The target was a thioredoxin domain-containing protein from Haloarculaceae.

Target sequence: MTRFTRRGVLSATTVALGAIAGCSGGSSEGEPTGTTETPTPVPGQPLSTPVAGDPEADVTVAVYEDYACPHCATYSESVYPQVREDYLTDGTIRYEFHDFPIPVNETISWQAASAARAVQDTAGDEAYFTYSEHLFANQNQLGPDTYADLTEGLDVDGETVRAAATGELYRPTVSGDREAGIDRGVEGTPTVFVNDEPVEWEEIAYEPVQSAIEAARSDG

Starting minibinder sequence: QRERRRRRLEEFLRRFREVYRYLRRKLGEGAPINRSEIYDELFERYPELKNMPPVPVRDLEEVIRKTQ

Here is the predicted structure of the unmutated complex.
Amino acid sequence: MTRFTRRGVLSATTVALGAIAGCSGGSSEGEPTGTTETPTPVPGQPLSTPVAGDPEADVTVAVYEDYACPHCATYSESVYPQVREDYLTDGTIRYEFHDFPIPVNETISWQAASAARAVQDTAGDEAYFTYSEHLFANQNQLGPDTYADLTEGLDVDGETVRAAATGELYRPTVSGDREAGIDRGVEGTPTVFVNDEPVEWEEIAYEPVQSAIEAARSDG
Amino acid sequence: QRERRRRRLEEFLRRFREVYRYLRRKLGEGAPINRSEIYDELFERYPELKNMPPVPVRDLEEVIRKTQ
């Protein structure tokens, strides 16, 4: 019974999508060759949820997003930076990113999610959140060329990320997030929970999220 | 507050349908119309709708199905 923590996840999807020789399969099949340096997920063990802030904080904010959704780009531009400044920098909350491809775009929603998960698998959660912001900031340009270009500065091989994206290498992880979101009652994106309570908003804005976080802190 | 959110949703769905009809006429019957194409046109016409709270996927699918 060797159960690994989020940091110690041994499951990894094969990121080598080009000419695959030998017994390794492509990303769509998830055929692992073992626990080598190649980030190949073990079937049935998707990647852990990306986490920012303090993983042990009493208040958890969970967001459900689609990288092709314009409302999610609004959240990333107008809300997330304030949440980061007020609550993530000092470790006040645990912040979780959950994939929820609606999909808004049948190709981009799945590919971009796999690109971000490739960054997580190879460089960890901090790089994941930086790359996630890059994806939303460049939403209108997303495609194979930009998946690689957006890794600039992250100490991650851009061609590895592009191949994982176009091959949808992390689809088992992304699909698992989506199904869990449906089971939790997510009906659209962005959806934000604070300790299991959905944020109610008339417009996507920081104040409702801030108010929900402060309410949860008071109940503690 | 729930009433204001409902009115915003209804406004969004009306504009979504308007845009879907426009794209259907432009592209012809039988051509696939991607949700992202609908959103691109929608927010070009009505940029204020980008701040809309999450729209249930089921409601978008129903608009498409009923609008033919």
């Amino acid at each position: 019974m060797t159960r690994f923590t989020r940091r110690g996840v041994l499951s990894a999807t094969t990121v080598a999508l080009g000419a695959i020789a030998g017994c390794s399969g492509g990303s769509s099949e998830g055929e692992p060759t073992g626990t080598t340096e190649t980030p190949t997920p073990v079937p049935g063990q998707p990647l852990s949820t990306p986490v920012a802030g303090d993983p042990e904080a009493d208040v958890t904010v969970a967001v459900y997003e689609d990288y092709a959704c314009p409302h999610c780009a609004t959240y990333s531009e107008s809300v997330y930076p304030q949440v980061r400044e007020d609550y993530l920098t000092d470790g006040t909350i645990r912040y979780e990113f959950h994939d929820f491809p609606i999909p808004v775009n049948e190709t981009i929603s799945w590919q971009a999610a796999s690109a971000a998960r490739a960054v997580q698998d190879t460089a960890g959660d901090e790089a994941y959140f930086t790359y996630s912001e890059h994806l939303f900031a460049n939403q209108n340009q997303l495609g194979p060329d930009t998946y690689a270009d957006l890794t600039e500065g992250l100490d991650v091989d851009g061609e590895t990320v592009r191949a994982a994206a176009t091959g949808e290498l992390y689809r088992p992880t992304v699909s698992g997030d989506r199904e869990a979101g449906i089971d939790r009652g997510v009906e659209g994106t962005p959806t934000v929970f604070v300790n299991d309570e959905p944020v109610e908003w008339e417009e996507i804005a920081y104040e409702p999220v801030q108010s929900a976080i402060e309410a949860a802190r008071s109940d503690g | 507050q729930r009433e204001r959110r409902r009115r915003r949703l209804e406004e969004f769905l009306r504009r979504f349908r308007e845009v879907y009809r426009y794209l259907r006429r432009k592209l012809g019957e039988g051509a696939p119309i991607n949700r992202s194409e609908i959103y691109d046109e929608l927010f070009e016409r009505y940029p204020e709708l980008k701040n809309m709270p999450p729209v249930p996927v089921r409601d978008l699918e129903e608009v498409i199905r009923k609008t033919q």

Nothing was measured: every structure and every effect on binding was a model's prediction.

The first step made L49→I and M52→K in the starting binder, the initial reference. Were these mutations made, the model predicted, recognition of the target would deteriorate sharply. L49 had only grazed target H71, while M52 had hydrogen-bonded to it through the backbone. The mutant could not be placed reliably, so the cause remained unclear.

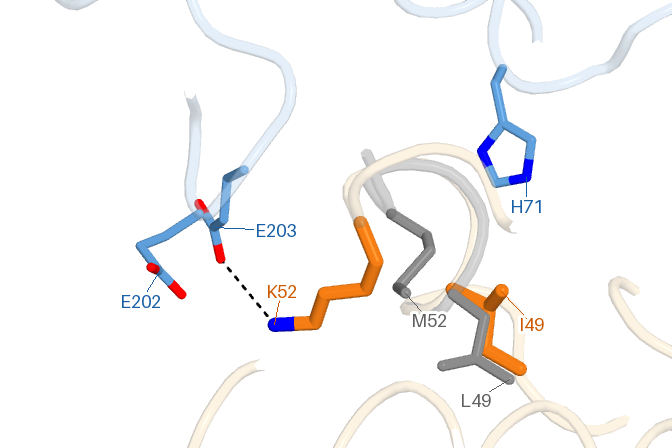
M52→K and L49→I near target H71, E202 and E203, with old side chains gray, new ones orange and target residues blue. Throughout, dashed lines are the polar contacts of just the one model drawn; a bond that most other predictions lack is treated as absent in the text.

Per the model, binding after R5→Q, R35→Q and P56→V moved far below the reference. Binder R5 had formed a salt bridge with target E200, and R35 had hydrogen-bonded to the target's P103 backbone. No trustworthy complex emerged. Removing positive charge or the loop's rigid proline might have hurt.

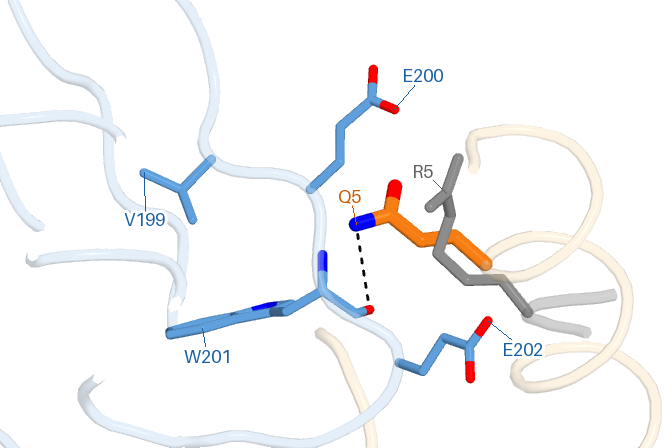
R5→Q near target E200, W201 and E202.

When R8→Y, F43→Y and P56→Q went into the binder, predicted affinity fell steeply. F43 had rested against target P70 and H71, whereas R8 and P56 had made only glancing contact. An added hydroxyl at position 43 might have been awkward to bury, but there was no dependable structure to check.

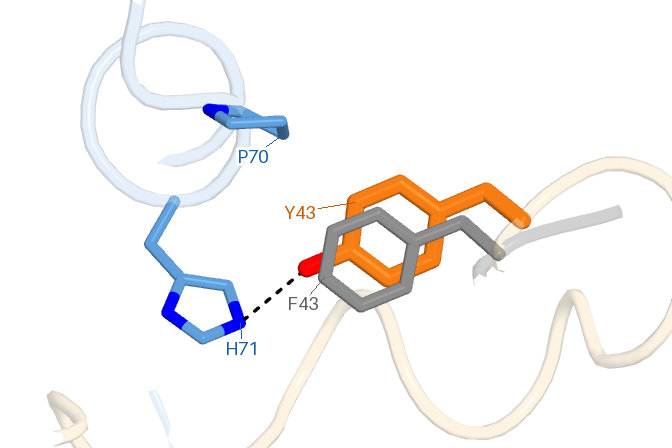
F43→Y beside target P70 and H71.

With Y39→L alone, recognition was expected to deteriorate greatly. The tyrosine had lain against target P70 and V104, and without it the binder's placement became uncertain. A shorter, branched leucine probably could not replace the broad face of the ring.

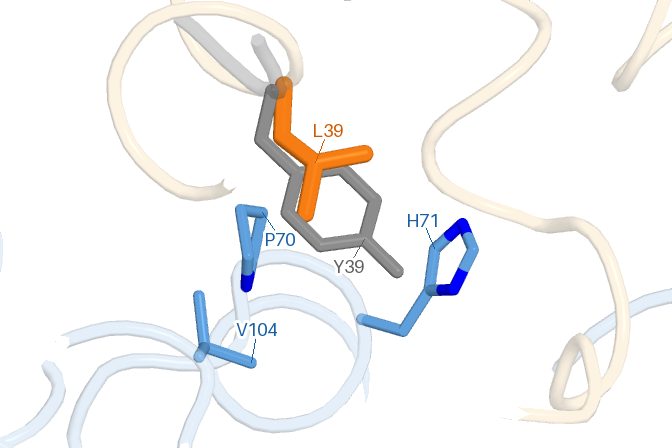
Y39→L with target P70, H71 and V104.

Modelled binding after N34→Y moved downward. The asparagine, in a binder loop, had leaned on target N105. The model found no convincing arrangement with tyrosine, whose bulk perhaps suited this polar spot poorly. The starting design remained the reference.

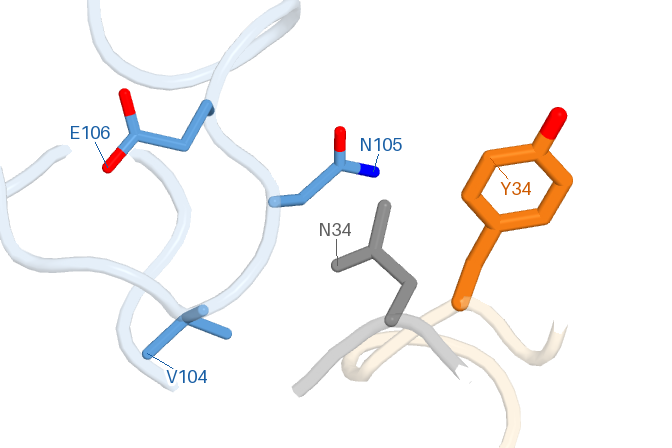
N34→Y near target V104, N105 and E106.

When the next step introduced K50→D, predicted affinity held, and the reference stayed. Aspartate kept the backbone hydrogen bond to target T74 and lost the one to H71, which bonded to binder L49 instead. Contact through the main chain may explain why reversing the charge was tolerated.

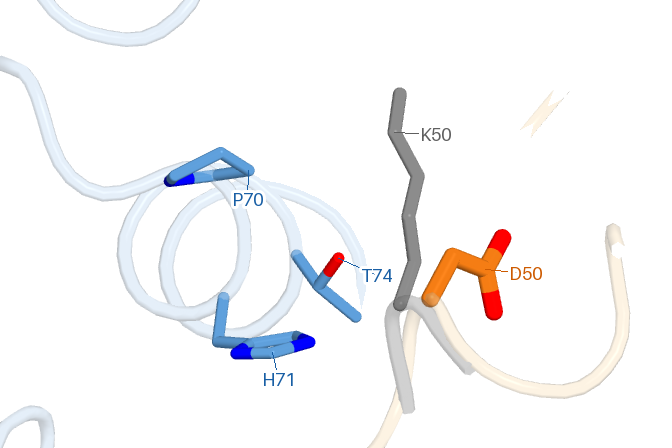
K50→D beside target P70, H71 and T74.

Were S36→R and T67→I made, recognition was expected to continue essentially unaltered. Arginine preserved the backbone bond to target V104 and traded serine's bond with target N105 for bonds to A68, Q139 and N140. The cost of immobilizing a long side chain may have offset these additions. Binder position 67 made no lasting contact, and neither mutation was kept.

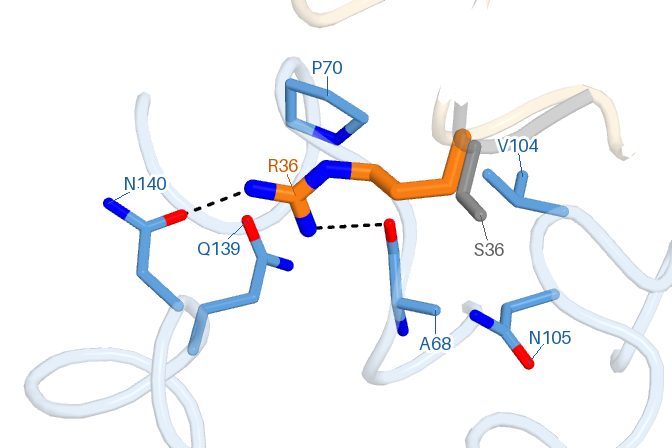
S36→R among target A68, V104, N105, Q139 and N140.

Per the model, binding after P54→A and V57→Y moved far upward, and this design became the reference. Y57 retained valine's contact with target I102 and its backbone bond to E187, while also settling against F100 and E187. A54 gave up proline's packing against target T189, P190 and W201 but formed a backbone hydrogen bond with T189. The larger ring plausibly covered more hydrophobic surface, and alanine offered the backbone NH that proline lacks, but neither mutation was tested alone.

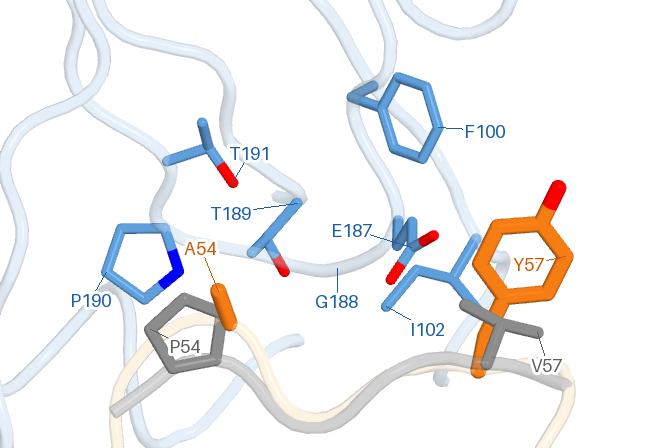
V57→Y and P54→A with target F100, I102 and E187 through T191.

Putting Q1→D, Y39→F and V55→T into this new reference lowered predicted affinity sharply. D1 brought a negative charge close to target E200 and E202, and F39 kept touching target V104 but left P70. Repulsion and lost packing may have outweighed T55's new backbone bond to target T189 and contact with I102.

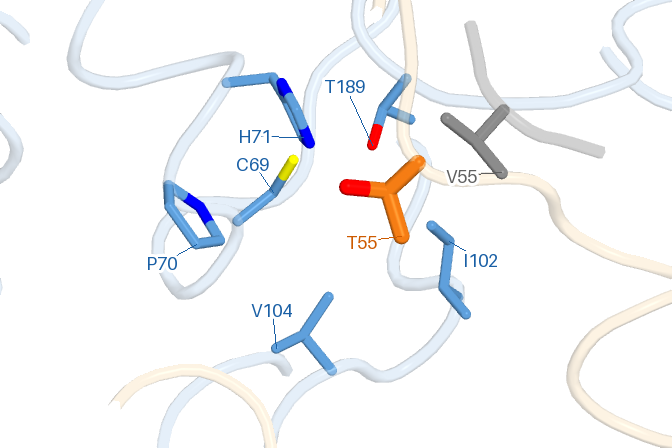
V55→T near target H71, I102 and T189.

With R4→K, recognition was predicted to stay about the same, so the reference kept arginine. Lysine still lay against target E202 but lost the salt bridge. Binder R2 paired with target E200, perhaps compensating.

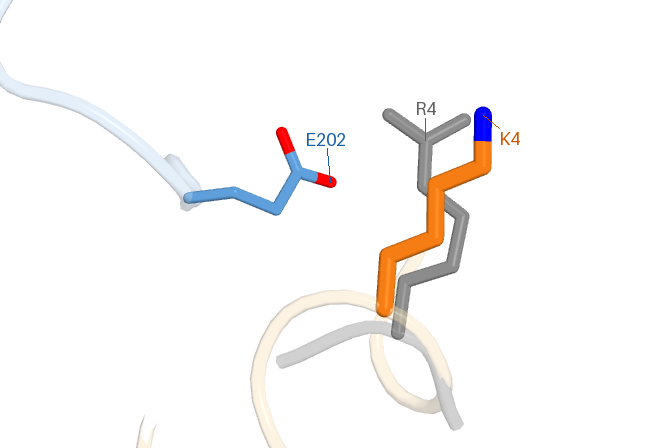
R4→K beside target E202.

Computed binding after F12→Y, R35→F and F43→A dropped far below the reference. Y12 added a hydrogen bond to target H71, and F35 exchanged the bond to target P103 for packing against I102 and V104. A43, however, no longer reached target P70 or H71. That gap was a plausible cause, though the step did not isolate it.

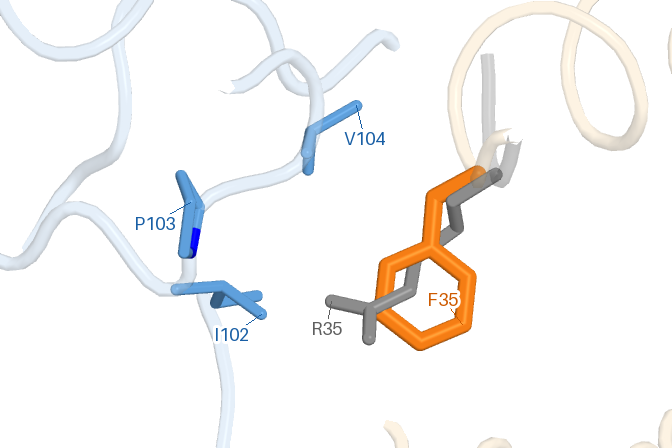
R35→F with target I102, P103 and V104.

When M52→V went in, predicted affinity held and the reference was unchanged. The hydrogen bond to target H71 survived, presumably because it used the binder's backbone, which valine could supply as well as methionine.

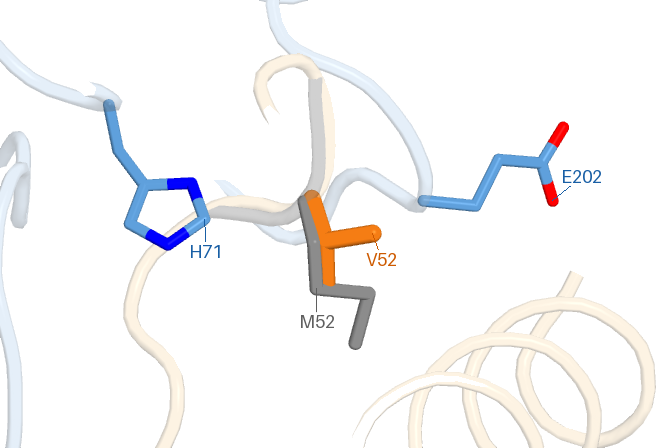
M52→V near target H71 and E202.

Were R4→T, R8→K and A54→L made, the model indicated, recognition would deteriorate severely. T4 lost the salt bridge to target E202, and K8 kept its bond to that residue's backbone but not the packing. L54 still met target G188 but no longer bonded to T189. Weaker charge pairing or crowding by leucine could have contributed.

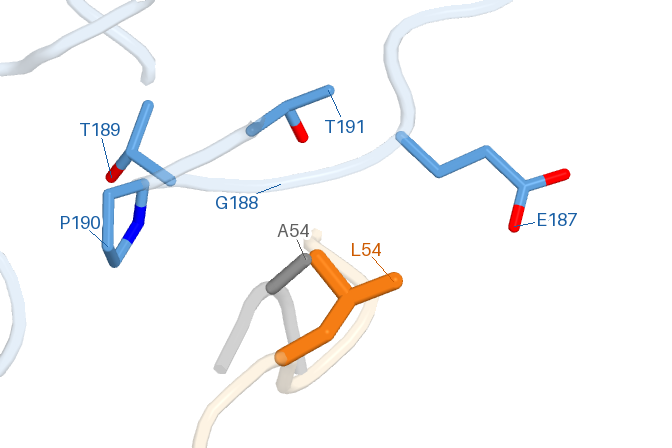
A54→L along target E187 through T191.

Per the model, binding after N34→E moved upward, making this the reference. The asparagine had by now no persistent contact, whereas glutamate lay along target N105 and E106 and hydrogen-bonded to the E106 backbone. Since E106 is itself acidic, reach and hydrogen bonding were likelier explanations than charge attraction. The gain came even as binder A54 lost its bond to target T189.

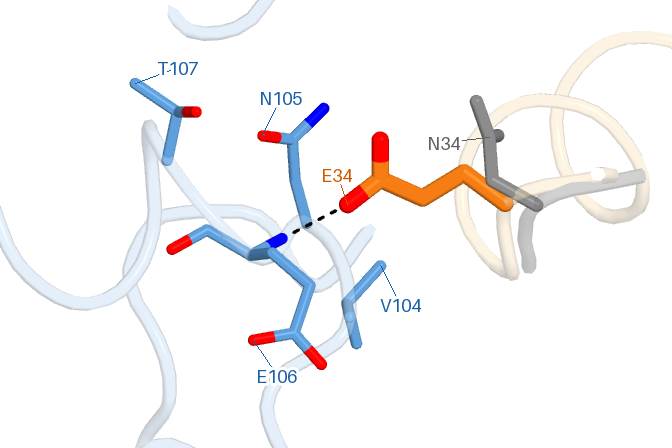
N34→E beside target V104 through T107.

When R4→M, E34→D and A54→L entered the binder, predicted affinity fell a long way. M4 lost hold of target E202, the shorter D34 kept the bond to target E106 but not the packing against it, and L54 pressed on target G188. As before, an uncharged position 4 accompanied leucine at 54, so their effects could not be separated.

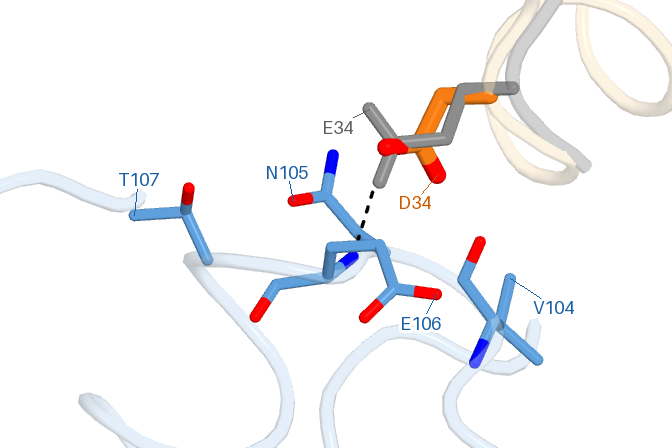
E34→D beside target V104 through T107.

With Q1→M, R35→K and F43→M, recognition was predicted to improve, and all three passed into the reference. M1 rested on target E200, K35 spanned target I102 as well as V104, and M43 kept target P70 while leaving H71. Binder Y39 now touched H71 and hydrogen-bonded to it. Flexible methionine at 43 may have made room for this, but the credit belonged to the group.

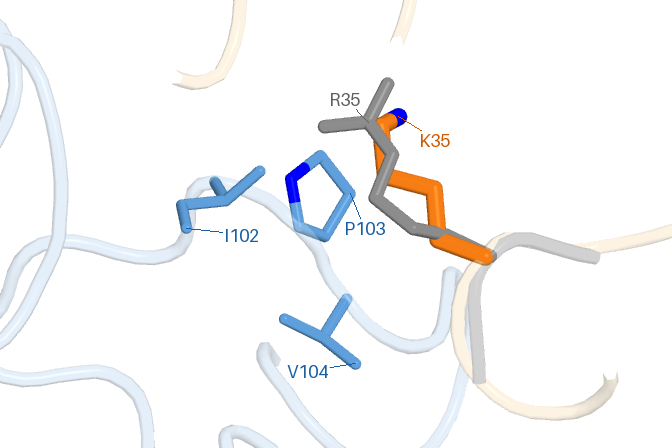
R35→K with target I102, P103 and V104.

Modelled binding after K35→P, L49→V and P56→Y moved far downward. P35 lost contact with target I102, V49 still only brushed target H71, and Y56 gained packing against target E187. Binder E34 and P53 also lost some packing. Proline may have distorted the start of the second helix, while its removal at 56 may have loosened the loop.

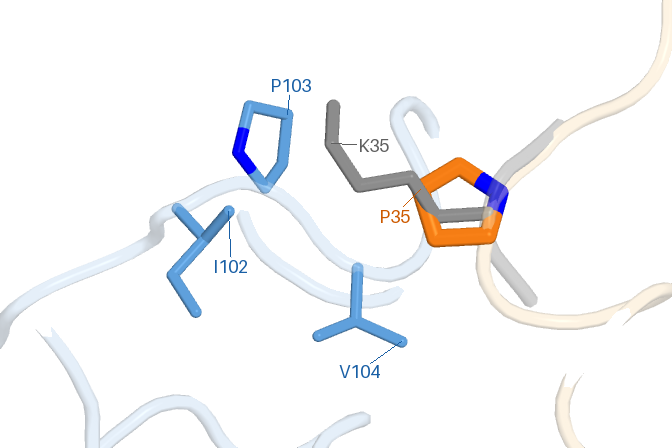
K35→P with target I102, P103 and V104.

The best design carried Q1→M, N34→E, R35→K, F43→M, P54→A and V57→Y, and was predicted to bind far better than the start.

Final sequence: MRERRRRRLEEFLRRFREVYRYLRRKLGEGAPIEKSEIYDELMERYPELKNMPAVPYRDLEEVIRKTQ

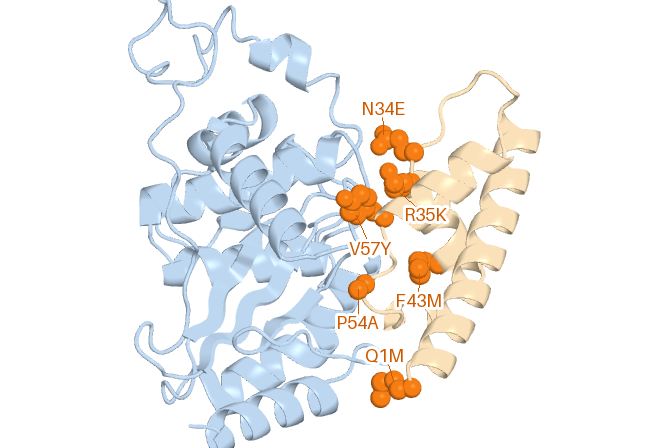
The final complex, with the target pale blue, the binder pale orange and side chains that differ from the start as orange spheres.

Overall, the predictions favored covering the target's hydrophobic F100, I102, V104 and P70. On the binder, that meant tyrosine at 57 together with a small residue at 54, tyrosine at 39, and long side chains such as lysine at 35 and methionine at 43. They also favored glutamate at 34, reaching the target's E106 backbone, and positive residues at 4 and 8, facing target E202. Binder positions 36, 50 and 52 supplied backbone hydrogen bonds and tolerated some substitution.

The clearest things to avoid, according to the model, were leucine at 39 and tyrosine at 34, each unfavorable alone. Grouped mutations argued more tentatively against an acidic residue near target E200 and E202 and, in the binder, against an uncharged position 4, proline at 35, alanine at 43, leucine at 54 and replacing P56.